# Substitutions in a minibinder against a nucleoside diphosphate kinase

The target was a nucleoside diphosphate kinase from unclassified Euryarchaeota.

Target sequence: MGRSEGEEKRGRTQGGPSGQAEAREEGGLRLAERTFVLLKPDAVQRGLVGEIVRRFETRGLKIVALKMLRMPRSLGETYYQEHREKAFFKPLIAYISSGPVVAMVLEGSGAVAVVRKMMGKTNSAEAETGTIRGDFALTIGRNIIHGSDSIESAKREIALFFKLEELQNYTRVDEAWLHE

Starting binder sequence: MRPLTPEEEAVLAQLLEAIEERRDKDSPRAKEVLDRLDEYDEEGQDVFFATLEERYGKARVAAFFSMYLDNQ

Predicted structure:
């Protein structure tokens, strides 16, 4: 079981190589953490993409990549590879490849944990008002959003969905007001 | 597409009960049904899930499995 939406592994490790990772390693100790977010087909169909993106931007997270895609089956199979031996693997891959999703990479201090808190509890019926799931989802089976659960997962998921050249390296004009 | 066997129909009914339960992704009933489905061969799994989707809709079935996969 997964359980714990608040479970996190904290470390001082810098993000591994991905995209603009050289800047992270060369700039070293000033680089912000990155996380992966996937807006699932129900979020797209319900027209929630703009509002969810707005929440991340107003929180101060920097968008460093964003695209809409229809997931190729090979991408889905790799993304869910832990479940390759499960009976539901094939129908799940068919489902996630049958309609568009929005993938994005967000950067900011503690981005993995911050995004998970903004999403709310996995069971949307129990998610607090003010979280994405608590404000926009009613049922346990339609949870609209995925966010990486650890820095390690974020590195893997970013590399899986985005080529190096799709990650943008830029400075927001407000970074001095968001970070110490 | 072949019809389900009586055993497969019983498993489908159990899965539908687990879907309607909606209380806990770690439910022993749901786990037992999913473990049983893992024992089917590929053709049996394909027929089972095609039948389930035909009767209950792809979106409903997918939401059930997404709940089990993405709820960290």
């Amino acid at each position: 079981m997964g359980r714990s939406e608040g479970e996190e592994k904290r470390g001082r490790t810098q993000g591994g190589p991905s995209g603009q990772a050289e800047a992270r390693e060369e700039g070293g100790l000033r680089l912000a953490e990155r996380t992966f977010v996937l807006l699932k087909p129900d979020a797209v169909q319900r027209g929630l993409v703009g509002e969810i993106v707005r929440r991340f931007e107003t929180r101060g997270l920097k968008i460093v990549a964003l695209k809409m895609l229809r997931m190729p089956r090979s991408l889905g199979e790799t993304y869910y590879q832990e479940h390759r031996e499960k009976a539901f693997f094939k129908p799940l891959i068919a489902y996630i490849s049958s309609g568009p999703v929005v993938a994005m990479v967000l950067e900011g201090s503690g981005a993995v944990a911050v995004v998970r808190k903004m999403m709310g509890k996995t069971n949307s019926a129990e998610a607090e008002t003010g979280t994405i799931r608590g404000d926009f989802a009613l049922t346990i089976g339609r949870n609209i959003i995925h966010g990486s659960d650890s820095i390690e997962s974020a590195k893997r998921e970013i590399a899986l969905f985005f080529k190096l050249e799709e990650l943008q390296n830029y400075t927001r004009v407000d970074e001095a007001w968001l970070h110490e | 597409m072949r019809p389900l066997t009586p055993e497969e129909e019983a498993v489908l009914a159990q899965l539908l009960e687990a879907i309607e339960e909606r209380r806990d992704k770690d439910s022993p009933r749901a786990k037992e049904v999913l473990d049983r489905l893992d024992e089917y061969d590929e053709e049996g799994q394909d027929v089972f899930f095609a039948t389930l989707e035909e009767r209950y809709g792809k979106a409903r079935v997918a939401a059930f499995f997404s709940m089990y996969l993405d709820n960290q």

All structures and binding effects described here came from computation, and none was measured.

## 1. Positions 49 and 65

With tyrosine in place of Phe49 and methionine in place of Phe65, the binder underperformed its starting sequence in silico. Phe49, in helix 3, had rested on target Ala87, Phe88 and Pro91, and Phe65, in helix 4, on target Phe88. The candidate could not be placed reliably on the target, so the cost could not be assigned to either substitution. The starting design remained the baseline.

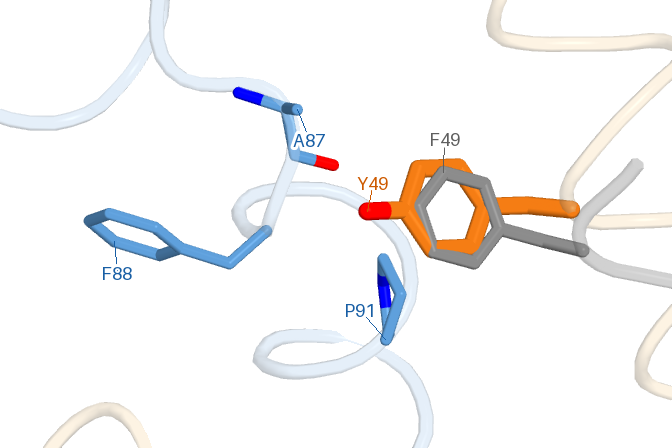
Tyrosine (orange) in place of binder Phe49 (gray), with target Ala87, Phe88 and Pro91 (blue). The close-ups each come from a single predicted structure, whose polar contacts are dashed; the discussion ignores those that don't recur across predictions.

## 2. Positions 23 and 70

Valine in place of Arg23, together with glutamate in place of Asp70, gave a higher predicted affinity. Loop position 23 had no consistent target contact before or after. In helix 4, Asp70 had only grazed target Tyr80, whereas Glu70 formed salt bridges with target Lys40 and Arg133, plausibly through its longer reach. The binder also shifted on the target, which further blurred each substitution's share. Both entered the baseline.

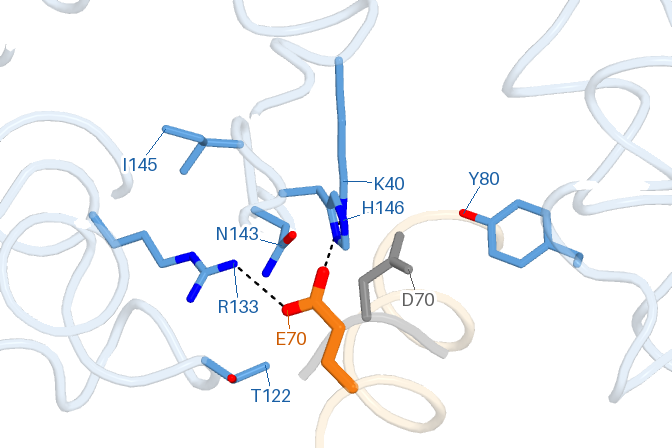
Glutamate in place of binder Asp70, with target residues including Lys40, Tyr80 and Arg133.

## 3. Position 58

Glutamine in place of Lys58 was computed to be favorable. The helix 4 lysine had scarcely reached target Tyr95, while glutamine lay against it. A shorter, neutral amide may have settled more easily beside the ring. Binder Arg22 lost its contact with target Ile140, but Gln58 was carried forward.

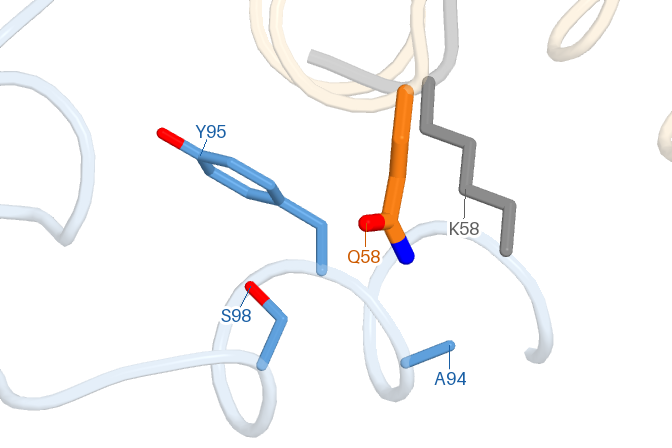
Glutamine in place of binder Lys58, with target Ala94, Tyr95 and Ser98.

## 4. Position 49

Predicted affinity was lower with methionine in place of Phe49. Methionine covered the same target residues, Ala87, Phe88 and Pro91, but the binder lost its Asp35 salt bridge to Lys86, its Asp38 hydrogen bond to the Ala87 backbone and its Gln58 contact with Tyr95. New contacts from binder Glu53 and Ser66 evidently did not compensate. A rigid, nonpolar ring may have seated helix 3 better than a flexible chain, and Phe49 stayed.

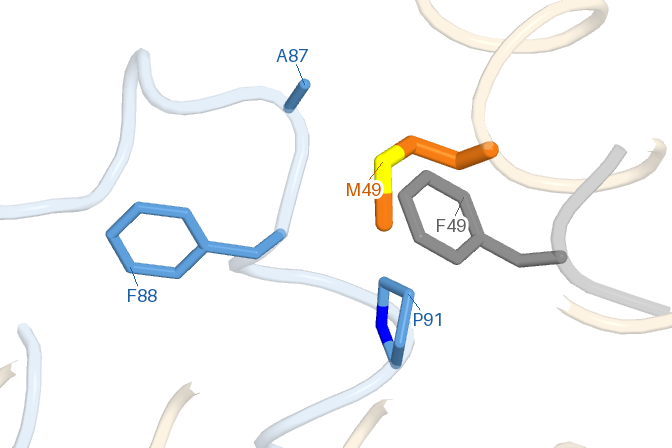
Methionine in place of binder Phe49, with target Ala87, Phe88 and Pro91.

## 5. Position 66

Aspartate in place of Ser66 was predicted to stabilize the complex. This helix 4 serine had only brushed target Lys40, Tyr80 and Leu92. Aspartate formed a salt bridge with Lys40 and a hydrogen bond with Tyr80, suggesting that a carboxylate suited the neighboring amine and hydroxyl. Asp66 joined the baseline.

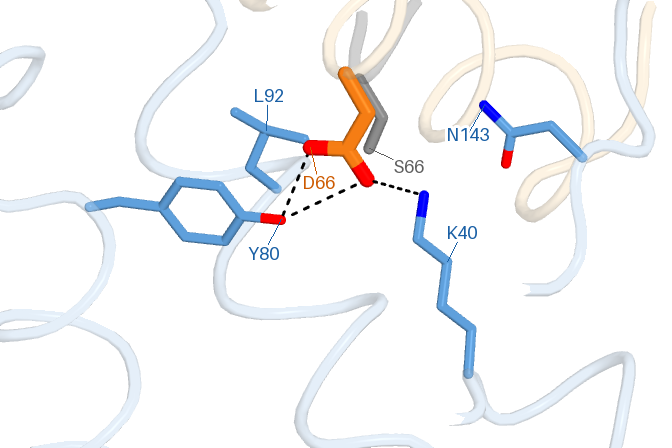
Aspartate in place of binder Ser66, with target Lys40, Tyr80, Leu92 and Asn143.

## 6. Position 19

The candidate with tyrosine in place of Ile19 underperformed in silico. The ring reached from helix 1 to target Ile140, where isoleucine had made no lasting contact, and binder Leu69 gained contact with target Leu92. However, binder Asp66 lost its hydrogen bond to target Tyr80, which may have outweighed the added packing. Ile19 was retained.

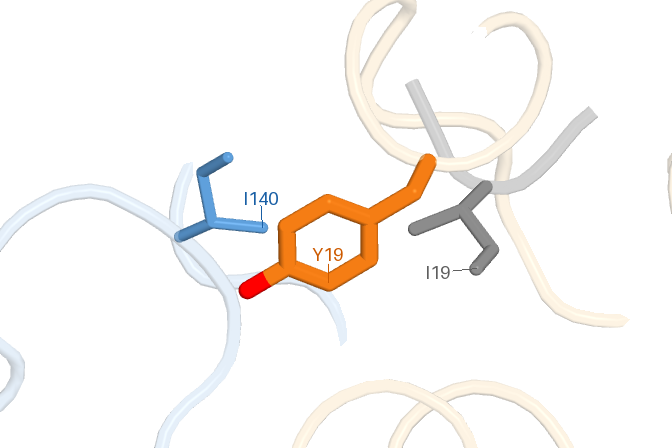
Tyrosine in place of binder Ile19, with target Ile140.

## 7. Position 63

Asparagine in place of Ala63 left predicted affinity essentially unchanged. Alanine had sat against target Gly141, while asparagine hydrogen-bonded to target Asp42, and binder Asp66 gained packing against target Tyr80. The new bond may have only repaid the cost of drawing an amide out of water. The baseline kept Ala63.

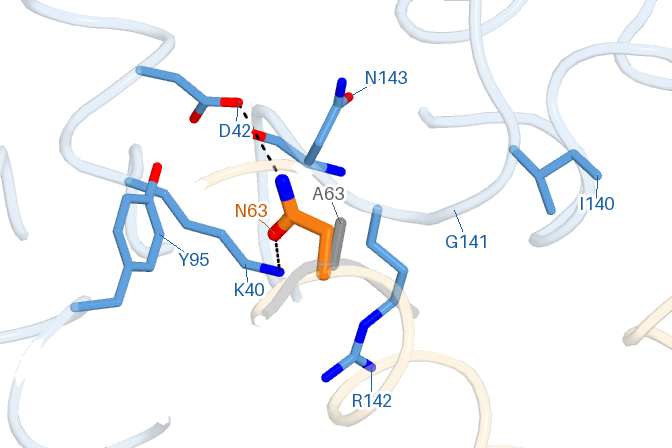
Asparagine in place of binder Ala63, with target residues including Lys40, Asp42 and Gly141.

## 8. Position 53

Methionine in place of Glu53 was computed to be unfavorable. From helix 3, glutamate had made only marginal contact with target Pro91, and methionine packed against it. The contacts did not account for the decline. Glu53 stayed.

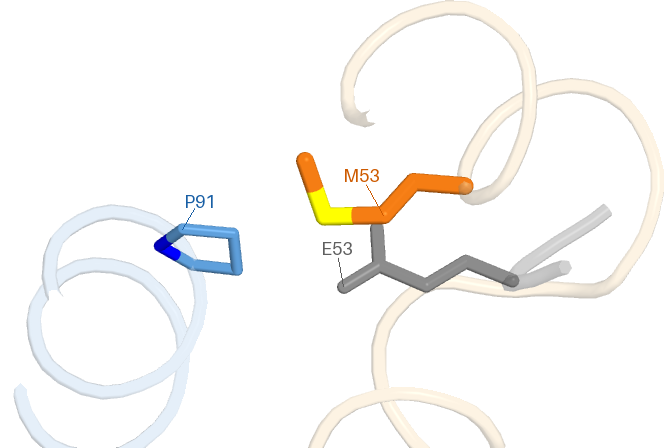
Methionine in place of binder Glu53, with target Pro91.

## 9. Positions 42 and 45

Isoleucine in place of Glu42 and arginine in place of Gln45 were together predicted to destabilize the complex. In helix 3, isoleucine gave up the glutamate's salt bridge to target Lys90, while arginine lay against target Ala87 as glutamine had. Binder Gln58 also came away from target Tyr95. Losing an acid and adding a base near target lysines was a plausible cause, though neither substitution was tested alone. Neither was kept.

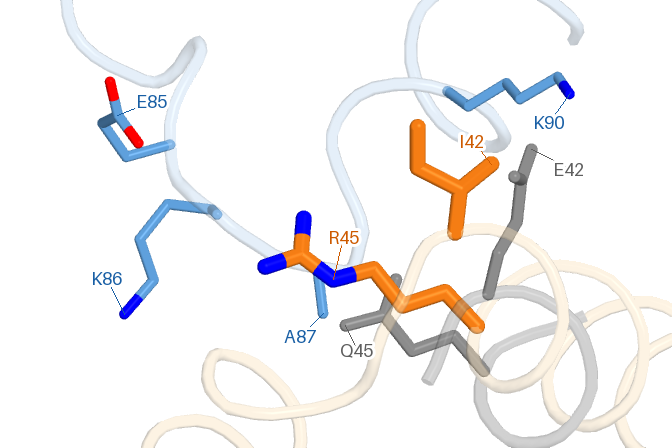
Isoleucine in place of binder Glu42 and arginine in place of Gln45, with target Glu85, Lys86, Ala87 and Lys90.

## 10. Position 60

With alanine in place of Arg60, predicted affinity was far lower. No dependable bound arrangement emerged, although this helix 4 arginine had only skimmed target Ile140. So slight a contact did not explain the size of the loss, and arginine may also have supported the binder's own fold. Arg60 was retained.

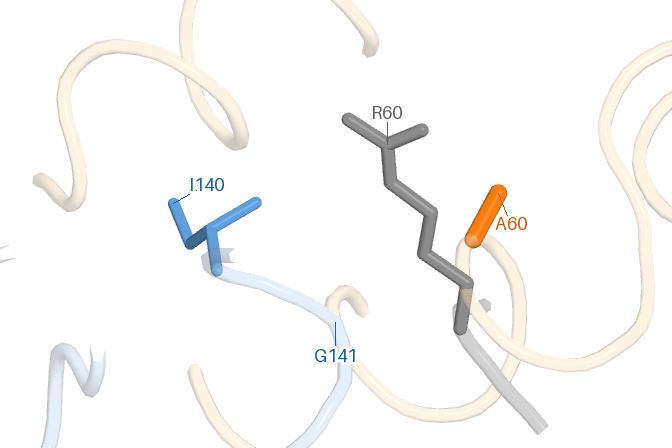
Alanine in place of binder Arg60, overlaid on the baseline's pose, with target Ile140 and Gly141.

## 11. Positions 63 and 67

A candidate combining asparagine in place of Ala63 with glutamate in place of Met67 outperformed the baseline in silico. Asn63 kept alanine's contact with target Gly141, added packing against Asn143, and hydrogen-bonded to Asp42 and the Gly141 backbone. Met67 had rested on target Thr122 and Ile140; Glu67 lay against Thr122 and Asn143 and also bonded to the Gly141 backbone.

Since Asn63 alone had been neutral, the gain appeared to need Glu67, whether by itself or in cooperation with Asn63. Polar side chains probably suited the exposed backbone of this target loop. Both were carried forward.

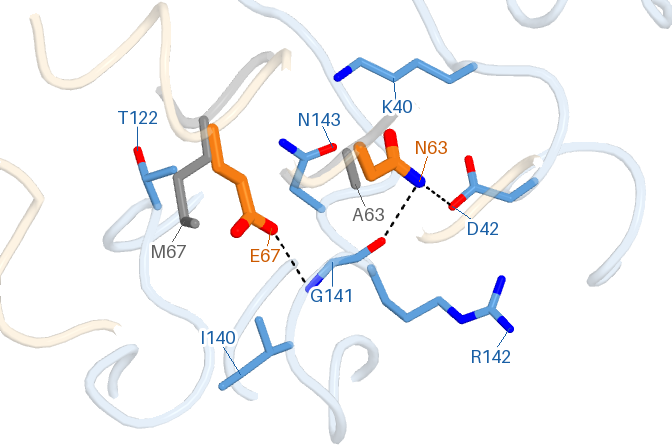
Asparagine in place of binder Ala63 and glutamate in place of Met67, with target residues including Asp42, Thr122, Gly141 and Asn143.

## 12. Positions 22 and 58

Aspartate in place of Arg22, paired with methionine in place of Gln58, lowered predicted affinity. Loop position 22 lost its faint contact with target Asn123, and methionine only grazed target Pro91 and Tyr95, where glutamine had packed against Tyr95. Binder Glu67 traded its bond to the target Gly141 backbone for bonds to Thr122 and Arg133, while binder Glu70 left Thr122. Either substitution could have driven this rearrangement, and the baseline was unchanged.

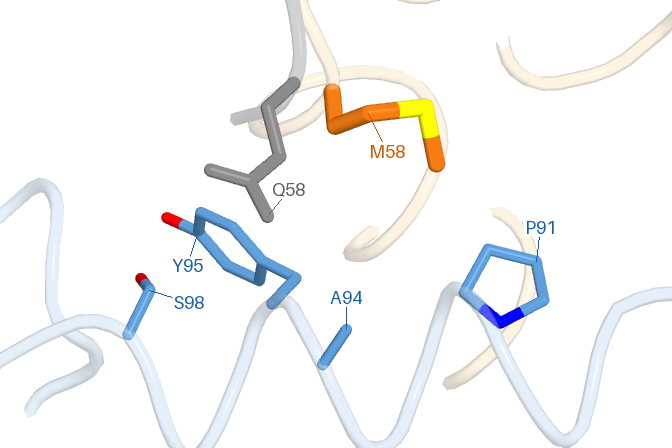
Methionine in place of binder Gln58, with target Pro91, Ala94, Tyr95 and Ser98.

## 13. Position 22

Predicted affinity rose with asparagine in place of Arg22. Arginine had been at the fringe of target Asn123, and asparagine made no persistent target contact. The benefit seemed indirect, since binder Arg60 now packed against target Gly141, and binder Glu67 against Ile140 and Gly141. Asn22 became part of the baseline.

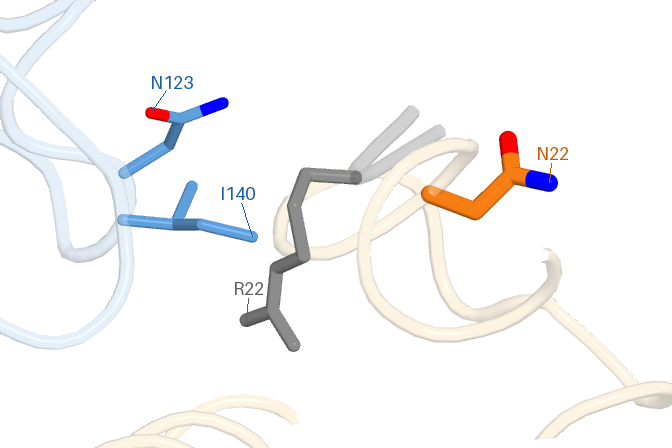
Asparagine in place of binder Arg22, with target Asn123 and Ile140.

## 14. Positions 68 and 69

Phenylalanine in place of Tyr68 and alanine in place of Leu69 were jointly computed to be strongly unfavorable. Position 68 lost its contact with target Phe88, while Ala69 still met target His83 and Phe88, with a much smaller side chain. Binder Arg60, Phe64 and Glu67 lost interactions with target Ile140, and binder Glu70 came near the like charge of target Asp149. Helix 4 appeared to have been unseated, and both substitutions were dropped.

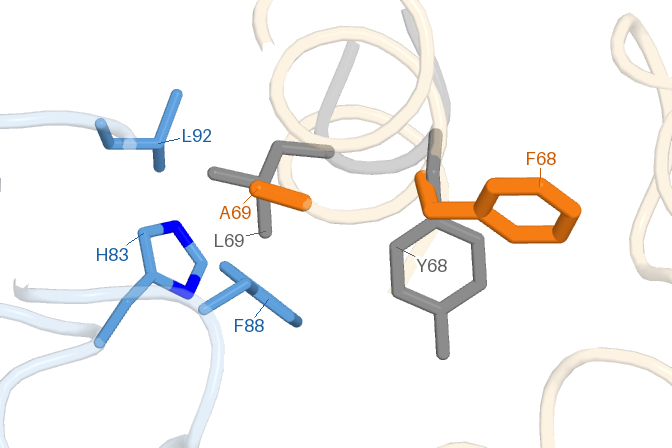
Phenylalanine in place of binder Tyr68 and alanine in place of Leu69, with target His83, Phe88 and Leu92.

## 15. Position 69

On its own, alanine in place of Leu69 was predicted to destabilize the complex greatly. Contact with target His83 and Phe88 persisted, but binder Arg60 lost its hydrogen bond to the target Ile140 backbone and its packing against Gly141, though it also escaped the like charge of Arg142. Leucine's bulk probably helped position the whole helix. Its removal was enough for a large loss without any change at position 68, and Leu69 stayed.

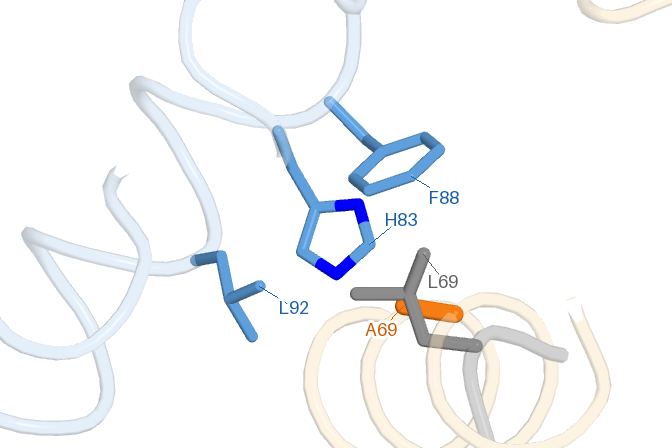
Alanine in place of binder Leu69, with target His83, Phe88 and Leu92.

## 16. Position 49

Histidine in place of Phe49 underperformed by a wide margin in silico. Phenylalanine had covered target Ala87, Phe88 and Pro91, whereas this candidate had no well-defined position on the target. A smaller, polar ring was presumably a poor match for that nonpolar patch. The baseline kept Phe49.

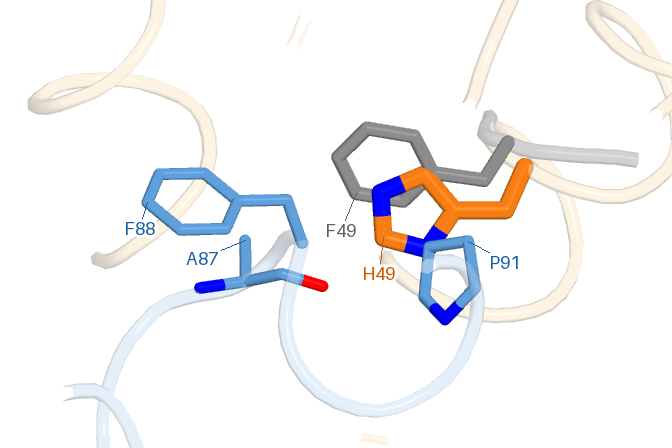
Histidine in place of binder Phe49, with target Ala87, Phe88 and Pro91.

## 17. Positions 51 and 69

Glycine in place of Thr51, combined with alanine in place of Leu69, gave a much lower predicted affinity. Position 51, in helix 3, did not engage the target in either form. Ala69 again met target His83 and Phe88, but binder Arg60 and Phe64 lost interactions with target Ile140. Binder Phe65 also left target Leu92, which Asp66 now touched. Ala69 alone had already been very costly, so any effect of glycine was unclear. Neither was adopted.

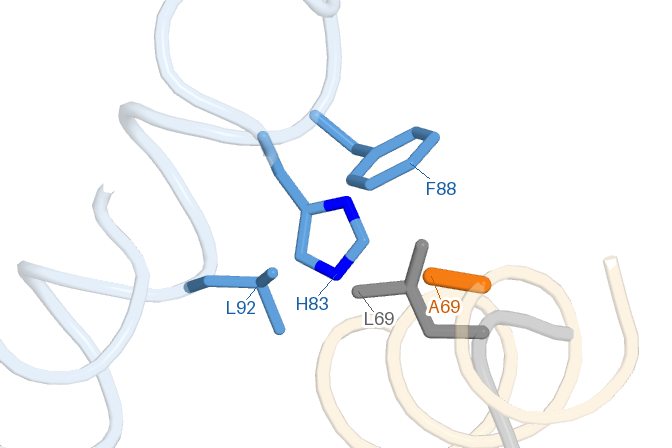
Alanine in place of binder Leu69 in the Gly51 candidate, with target His83, Phe88 and Leu92.

## The best design and what the target favored

Candidate 13 was the best overall and far outperformed the starting design in silico, with a confidently modelled interface. It carried Asn22, Val23, Gln58, Asn63, Asp66, Glu67 and Glu70.

Final binder sequence: MRPLTPEEEAVLAQLLEAIEENVDKDSPRAKEVLDRLDEYDEEGQDVFFATLEERYGQARVANFFDEYLENQ

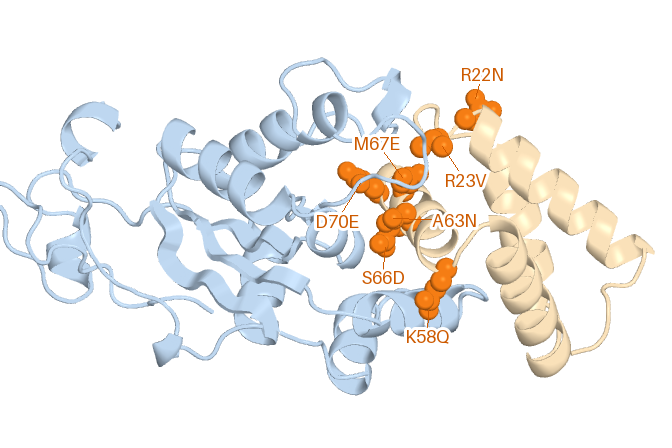
The final complex, with the target in pale blue, the binder in pale orange and side chains that differ from the start as orange spheres.

The predictions favored substantial nonpolar side chains around target Phe88, above all binder Phe49 and Leu69, with Leu34, Phe65 and Tyr68 alongside. They favored acids facing the target's basic residues: Asp66 at Lys40, and Glu70, in the final model, at Arg116 and Arg133. Binder Asp35 and Asp38 paired with target Lys86 and Glu42 and Asp46 with Lys90, although none of these was tested singly.

Along the target loop from Ile140 to Asn143, the preferred side chains could both pack and hydrogen-bond to backbone, as Arg60, Asn63 and Glu67 did. Neutral amides were favored at position 58, against target Tyr95, and in the binder's loop at position 22.

The predictions argued against shrinking Arg60 or Leu69, putting methionine or histidine at position 49, and making the helix 3 face near target Lys90 less acidic. Extra packing at the margins, from Tyr19 or Met53, was also disfavored, so an added contact did not by itself mean higher predicted affinity.